# Nanobody design against a Pseudomonadota heme-binding protein

Target heme-binding protein: MRMHHLLAVSAICLLTSLPVRAQDATVTYKSLGLEVALDAARAALAECQKQGFQVAVAVVDRFGTPQVLLRDRFAGPHTPPTATGKAWTAATFRTNTTELDALTKPGMPQAGLRQLPNVVVLGGGMRIEAGGSTVGAIGVSGAPGGESDDACAKAGIAAIQDKLDF

Starting nanobody (both chains numbered sequentially): QVQLQESGGGLVQPGGSLRLSCAASGSIESFNFMGWYRQDPGKGRELVALIVANNRTFYAGSVKGRFTISRDNAKNTVYLEMSSLKPEDTAVYYCNAVRFSSDQPPGQFWGQGTQVTVSS

Modelled complex:
């Protein structure tokens, strides 16, 4: 008694078309690694020390959550929260706080941003980018002005730039 | 060059609701933030609501709890849902978008405005 096996080739039902997705169920973000954040913070602190300034330095992730906070031993008690606020603002608005300061001066249409909760528009907050995306931010407080805080922040970013260029 | 076009303004009774829309001619994902401003005759523009790229929102104290800003990236549109409207909300409402560039002044884009009138 011969058994005949009929293989039904349902190849017509095997469409190779991938589903058109309006949105993935999950997304991936790049955010600053802790060791690199610490390197940036230490380099910013060291630059301010070289210039004779006692500062606080904060580094936050892409969502503004603190990763590192360093305070020099004589930095004023206001400098840790101010550095953190500058970093948070730079991450949230994806730009440097010096640019927000310029945009939001009294009389400008954007001046109301200065009134928003947790927004610090003083110079010294800088976004950190990798591959065109904001991956975190750094904030410096305690140098003589926003330009000096920015110089320290730039030194922090420069110290990690090679690690961000992957 | 991005263009912004507001719509949804009109006449409404106190306590009423309106939805303003701001349609952009291009992608809104590149903006650092977008917002709604309003202007009374003879006064400067004032911030009403702001939305940043990660969808965090901010409101002026006078509208908090009554107005909601949102956006739809797929439609390149920002909305302002206004409820419990008061005569004091009567103004021209402007849509705004800001984009920062490394070596250039910030790009600031404004719509033509839409009139909202709340009268009893």
């Amino acid at each position: 008694m011969r058994m005949h096996h009929l293989l039904a080739v349902s190849a017509i039902c095997l469409l190779t078309s991938l589903p058109v997705r309006a949105q993935d169920a999950t997304v991936t973000y790049k955010s600053l690694g802790l060791e690199v954040a610490l390197d940036a913070a230490r380099a910013a602190l060291a630059e301010c020390q070289k210039q004779g300034f006692q500062v606080a330095v904060a580094v936050v992730d892409r969502f503004g959550t603190p990763q590192v906070l360093l305070r020099d031993r004589f930095a004023g008690p206001h400098t840790p929260p101010t550095a953190t606020g500058k970093a948070w603002t730079a991450a949230t608005f994806r730009t440097n706080t010096t640019e927000l300061d310029a945009l939001t001066k009294p009389g400008m249409p954007q001046a109301g941003l200065r009134q928003l909760p947790n927004v610090v528009v003083l110079g010294g907050g800088m976004r950190i980018e990798a591959g065109g995306s904001t991956v975190g931010a750094i904030g410096v407080s305690g140098a003589p002005g926003g330009e000096s805080d920015d110089a320290c922040a730039k030194a922090g970013i420069a110290a990690i730039q090679d690690k961000l260029d992957f | 060059q991005v263009q912004l076009q507001e719509s949804g303004g009109g006449l409404v009774q106190p306590g009423g609701s309106l939805r303003l829309s701001c349609a952009a001619s291009g992608s809104i994902e590149s903006f650092n933030f977008m917002g709604w401003y309003r202007q009374d005759p003879g006064k400067g523009r004032e911030l009403v609501a702001l939305i940043v790229a990660n969808n965090r929102t901010f409101y002026a104290g006078s509208v908090k709890g009554r107005f909601t800003i949102s956006r739809d990236n797929a439609k390149n549109t920002v909305y302002l849902e206004m409820s419990s409207l008061k005569p004091e909300d009567t103004a021209v409402y402007y849509c705004n978008a800001v984009r920062f560039s490394s070596d250039q002044p910030p790009g600031q884009f404004w719509g033509q405005g839409t009139q909202v009138t709340v009268s009893s």

All structures and binding outcomes here were predicted by computation rather than measured.

## Round 1: F58I, F100L, S101L

In the starting nanobody, Phe58 (CDR2) lay against target Trp88, Leu116 and Pro117. In CDR3, Phe100 touched target Thr95, Glu99, Leu100 and Leu103, while Ser101 had no steady contact. Predicted binding was greatly reduced.

Ile58 lost target Trp88, the new leucine at 100 reached only target Thr95, and Leu101 found no partner. Smaller aliphatic side chains probably covered these patches less well than rings, though the mutations were not separated.

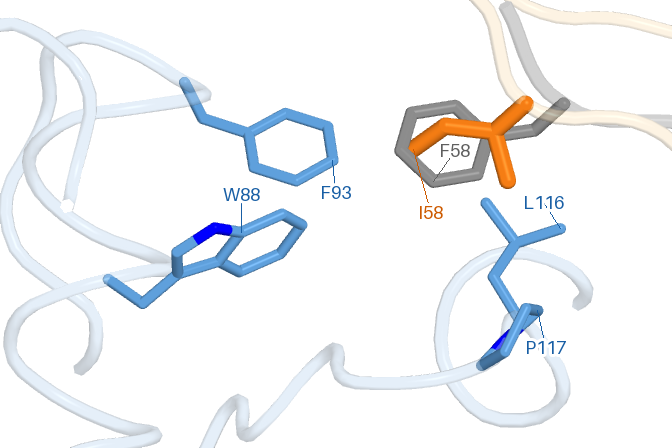
F58I with target Trp88, Phe93, Leu116 and Pro117; close-ups show old side chains in gray, new ones in orange and target residues in blue. The close-ups each come from a single predicted structure, whose polar contacts are dashed; the text goes by what most predictions agree on, which may be fewer bonds.

## Round 2: N32F, F58L, F100Y

The parent's Asn32 (CDR1) hydrogen-bonded to the target backbone at Phe93 and Arg94, and was mutated along with both phenylalanines from round 1. This variant was expected to be a much weaker binder.

It could not be placed reliably on the target. Phenylalanine cannot make Asn32's side-chain hydrogen bonds, which was one possible cause.

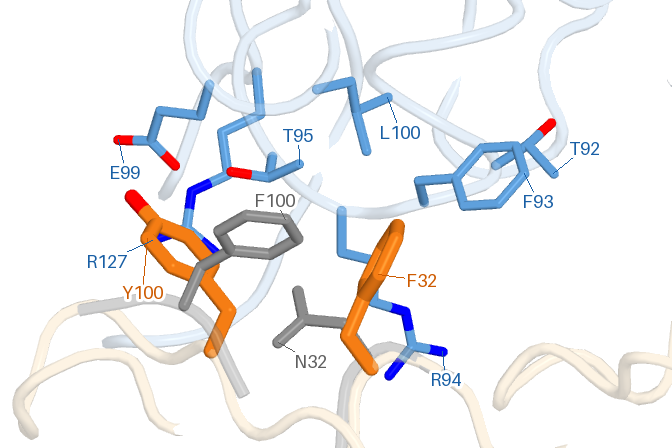
F100Y and N32F overlaid on the parent's pose, near target Phe93, Arg94, Thr95, Glu99 and Leu100.

## Round 3: N32H, N54W, F58A

Asn32, the backbone partner, and Phe58, beside target Trp88, were changed with Asn54 (CDR2), which had no steady contact. Together the mutations were predicted to weaken binding sharply.

No dependable complex emerged. Alanine removed the ring at 58 and histidine altered the hydrogen-bonding geometry at 32, but the blame could not be divided.

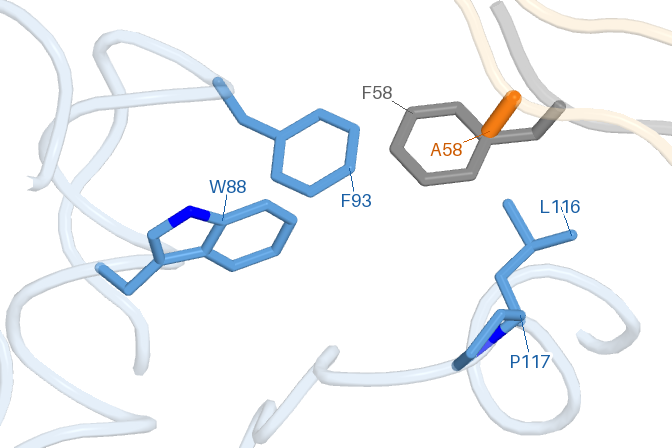
F58A with target Trp88, Phe93, Leu116 and Pro117.

## Round 4: F33Y, F100A, S101H

Phe33 (CDR1) touched target Phe93, Leu103, Gln110 and Leu113. Phe100 covered the patch around target Leu100, and Ser101 was unengaged. Predicted binding fell steeply.

The binding mode became uncertain. A hydroxyl in largely nonpolar surroundings at 33, or the missing ring at 100, might have been responsible.

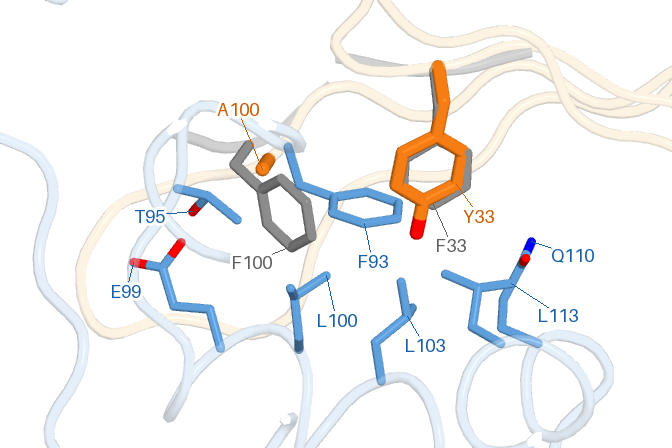
F33Y and F100A overlaid on the parent's pose, near target Phe93, Thr95, Leu100, Leu103 and Leu113.

## Round 5: F33M

Phe33, set among target Phe93, Leu103, Gln110 and Leu113, was changed alone. The variant was expected to be a stronger binder and became the parent.

Met33 kept target Phe93 and Leu113 but gave up the others, while binder Phe58 newly reached target Phe93. A flexible hydrophobic side chain may have let the nanobody settle better than a rigid ring did.

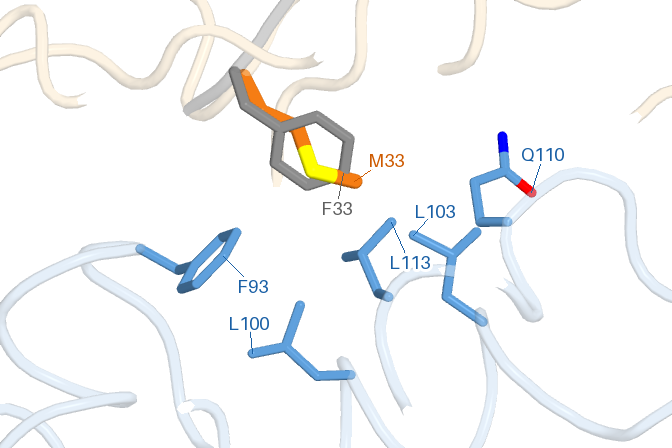
F33M with target Phe93, Leu100, Leu103, Gln110 and Leu113.

## Round 6: F100L

In the new parent, Phe100 still spanned target Thr95, Glu99, Leu100 and Leu103. Substituting leucine was predicted to weaken binding.

The leucine retained Thr95 and Glu99 but lost both target leucines. Despite some gains elsewhere, binder Arg56 lost its hydrogen bond to target Thr92, and Phe58 lost target Phe93. The ring's reach across the hydrophobic patch probably mattered.

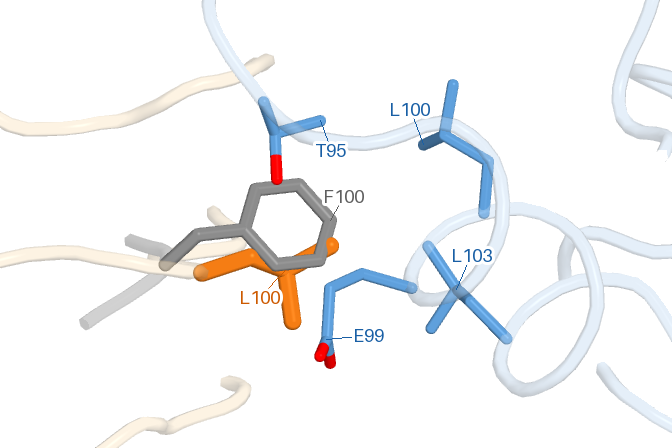
F100L with target Thr95, Glu99, Leu100 and Leu103.

## Round 7: V52A, S101R, Q108N

Val52 (CDR2) rested on target Phe93, and Ser101 had no steady partner. Gln108 (CDR3) touched target Leu103 and hydrogen-bonded to target Gln110. Predicted binding was improved, and all three mutations were carried forward.

Ala52 touched target Thr92 as well as Phe93, Asn108 kept only the hydrogen bond, and Arg101 made no steady contact. Binder Asn54 gained a backbone-to-backbone hydrogen bond with target Thr92, and Met33 reached target Leu103. Alanine may have let CDR2 move closer, but no mutation was tested alone.

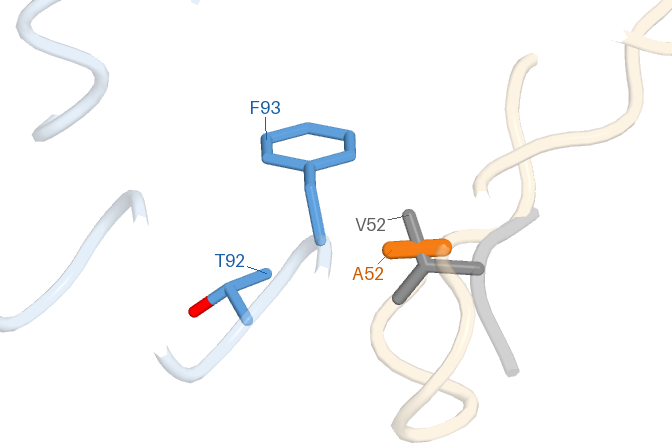
V52A with target Thr92 and Phe93.

## Round 8: A52D

Ala52 sat against target Thr92 and Phe93. With aspartate there, the nanobody was expected to be a far weaker binder.

The prediction settled on no clear arrangement. Burying a charge beside an aromatic ring was probably costly at a site that had accepted nonpolar valine and alanine.

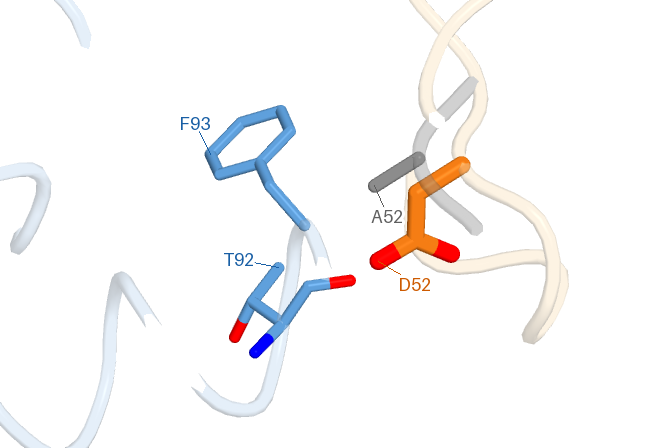
A52D overlaid on the parent's pose, with target Thr92 and Phe93.

## Round 9: L50F, N54D, V98A

Leu50 (CDR2) touched target Phe93 and Leu113, Asn54 bonded to target Thr92 through its backbone, and Val98 (CDR3) met target Leu103. The combination greatly reduced predicted binding.

No trustworthy placement was found. Crowding at 50, a new charge at 54 and lost hydrophobic contact at 98 were all plausible causes.

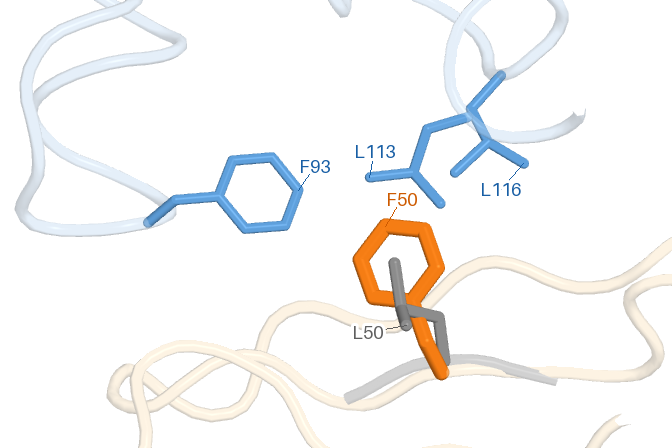
L50F overlaid on the parent's pose, with target Phe93, Leu113 and Leu116.

## Round 10: A53L, F58I, F100A

Ala53 (CDR2) lay against target Phe93 and Arg94. Phe58 now touched target Trp88, Thr92, Phe93, Leu116 and Val119, and Phe100 held its usual patch. These changes were predicted to weaken binding severely.

The complex was poorly defined. Losing both rings probably stripped away much hydrophobic contact, obscuring any effect of Leu53.

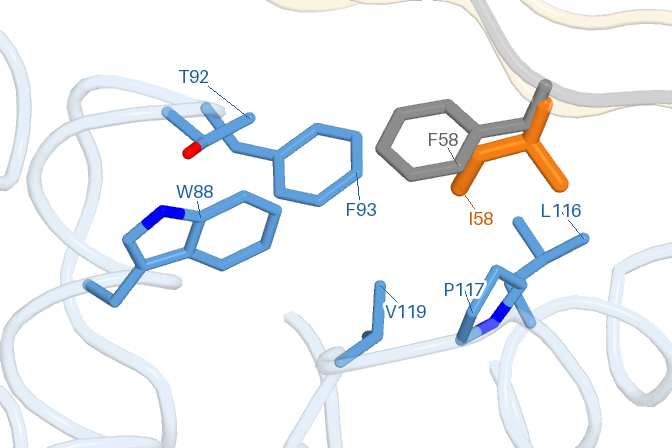
F58I overlaid on the parent's pose, near target Trp88, Thr92, Phe93, Leu116 and Val119.

## Round 11: N54K, F58Y, N108P

Asn54 and Asn108 hydrogen-bonded to target Thr92 and Gln110 respectively, while Phe58 lay between target Trp88 and Leu116. A much weaker binder was predicted.

The nanobody adopted a different pose, with Tyr58 on target Lys105 and Pro106, Pro108 on target Glu99, and Lys54 unengaged. These contacts did not reveal which mutation drove the move.

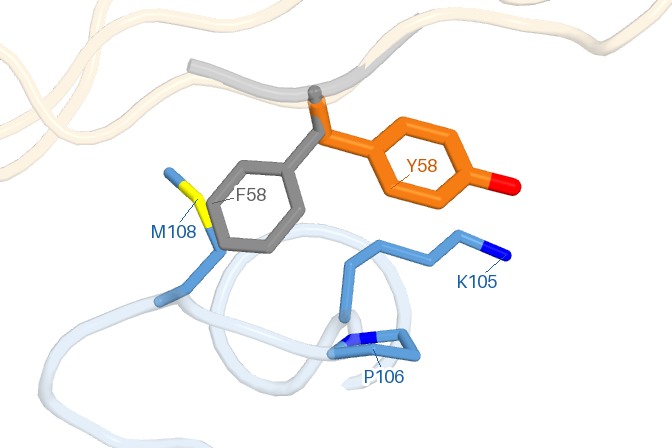
F58Y with target Lys105, Pro106 and Met108, the parent overlaid on the new pose.

## Round 12: N32I

Asn32 still hydrogen-bonded to the backbone of target Phe93 and Arg94. Isoleucine alone cut predicted binding drastically.

The variant had no reliable position on the target. Like phenylalanine and histidine earlier, isoleucine lacked the side-chain amide, suggesting that this group anchored CDR1.

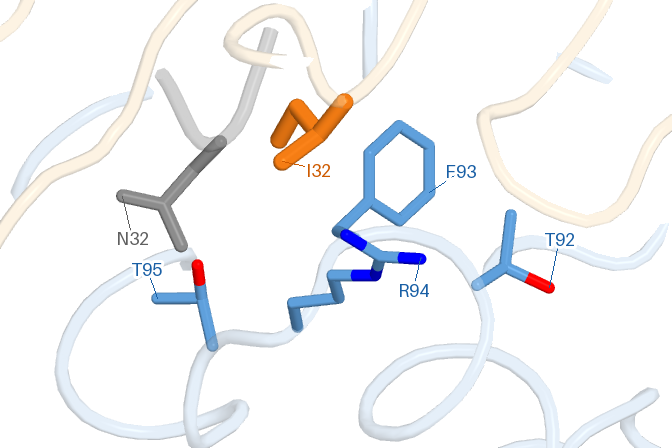
N32I with target Thr92, Phe93, Arg94 and Thr95.

## Round 13: N54H, R56N, F100H

Asn54 contacted target Thr92, and Phe100 the target Leu100 patch. Arg56 (CDR2) touched target Trp88 and Thr92, hydrogen-bonding to Thr92 and the target Phe63 backbone. Predicted binding dropped heavily.

No convincing complex formed in the model. Polar histidine may have suited the target's leucines poorly, although the other mutations could have contributed.

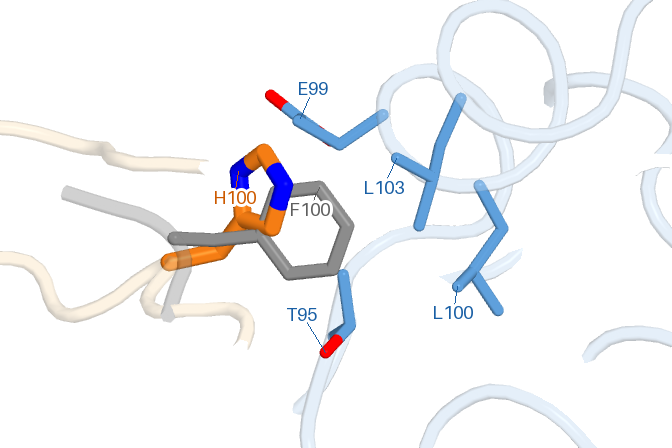
F100H with target Thr95, Glu99, Leu100 and Leu103.

## Round 14: L50H, R56Y, Y59S

Leu50 met target Phe93 and Leu113, Arg56 bonded to target Phe63 and Thr92, and Tyr59 (CDR2) only grazed target Leu116. The resulting nanobody was expected to be a much weaker binder.

Its orientation was unresolved. A polar ring in the hydrophobic site at 50 was one candidate explanation.

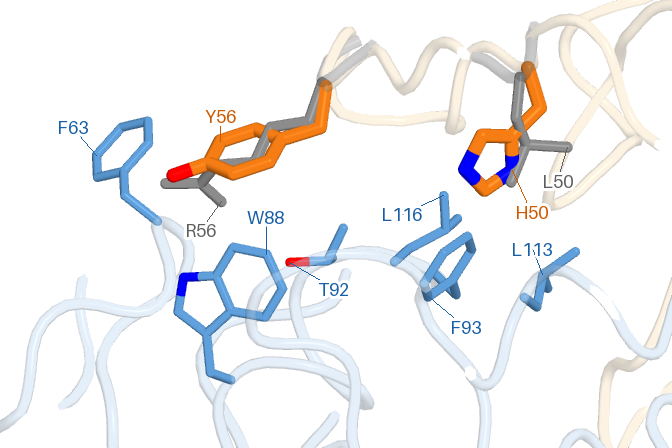
R56Y and L50H overlaid on the parent's pose, near target Phe63, Trp88, Thr92, Phe93 and Leu113.

## Round 15: R56Y

Arg56, with its hydrogen bonds and its contact with target Trp88, was now mutated alone. Predicted binding was essentially unchanged, and the parent was retained.

Tyr56 kept only target Trp88, and binder Phe58 lost target Thr92. Arginine's hydrogen bonds thus seemed dispensable, or were offset by aromatic contact. This suggested that round 14's loss involved L50H or Y59S.

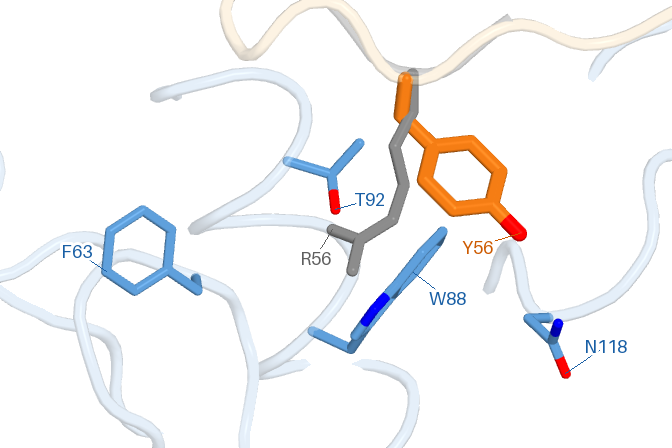
R56Y with target Phe63, Trp88, Thr92 and Asn118.

## Round 16: F58H

Phe58 nestled among target Trp88, Thr92, Phe93, Leu116 and Val119. Histidine in its place was predicted to weaken binding greatly.

The model gave no secure placement. A smaller, polar ring probably matched this hydrophobic site badly.

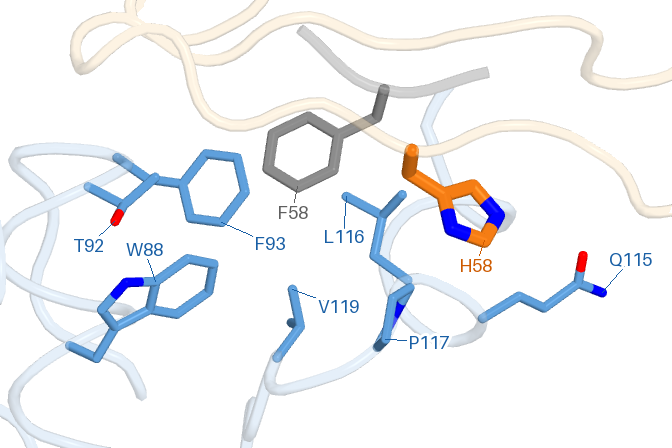
F58H near target Trp88, Thr92, Phe93, Leu116 and Val119.

## Round 17: F58W, N96Y, F100K

Phe58 and Phe100 occupied their hydrophobic patches, and Asn96 (CDR3) hydrogen-bonded to target Gln110. Predicted binding was far lower.

Again the arrangement was uncertain. Added bulk at 58 or 96, or a charge beside the target's leucines, could each have been responsible.

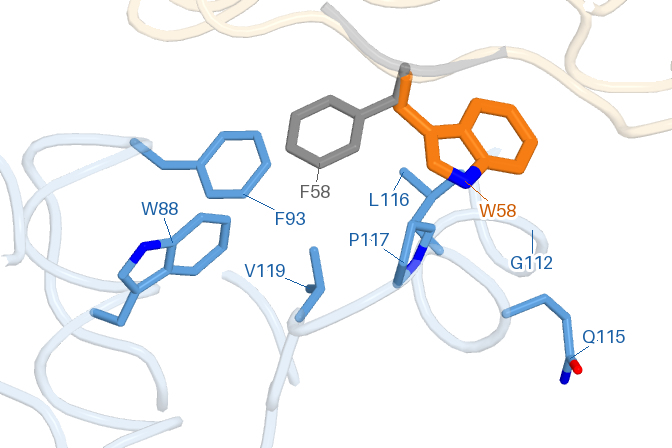
F58W overlaid on the parent's pose, near target Trp88, Phe93, Leu116 and Val119.

## What the predictions favor

The best design came from round 7 and carried F33M, V52A, S101R and Q108N. It had a confidently modelled interface and was expected to be a much stronger binder than the starting nanobody.

Final nanobody: QVQLQESGGGLVQPGGSLRLSCAASGSIESFNMMGWYRQDPGKGRELVALIAANNRTFYAGSVKGRFTISRDNAKNTVYLEMSSLKPEDTAVYYCNAVRFRSDQPPGNFWGQGTQVTVSS

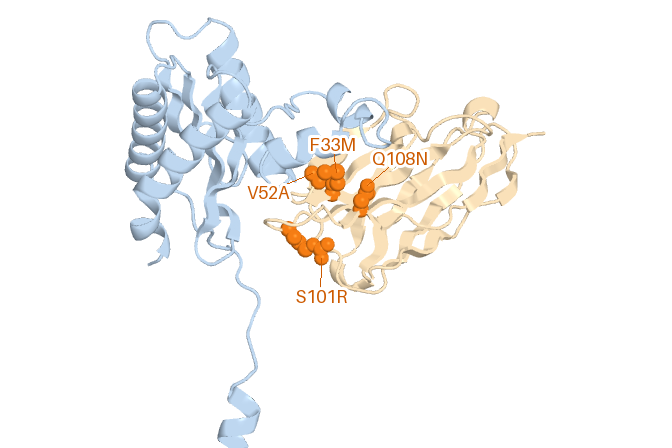
The final complex, with the target pale blue, the nanobody pale orange and side chains that differ from the start as orange spheres.

The predictions favored hydrophobic cover around target Phe93: flexible methionine at binder position 33, leucine at 50 and small nonpolar residues at 52 and 53. On either side, they favored phenylalanine at binder 58, against target Trp88 and Leu116, and at binder 100, against target Leu100 and Leu103. Every variant replacing either ring had reduced predicted binding, though only F58H and F100L were tested alone.

Among polar contacts, the clearest preference was for binder Asn32 against the target backbone at Phe93 and Arg94. Binder Asn54 also bonded to target Thr92, and Asn96 and Asn108 to target Gln110, but their individual value was not established. Binder position 56 tolerated arginine or tyrosine beside target Trp88.

The changes to avoid, according to the predictions, were removing the amide at binder 32, placing a negative charge at 52, making 58 polar and shrinking the ring at 100.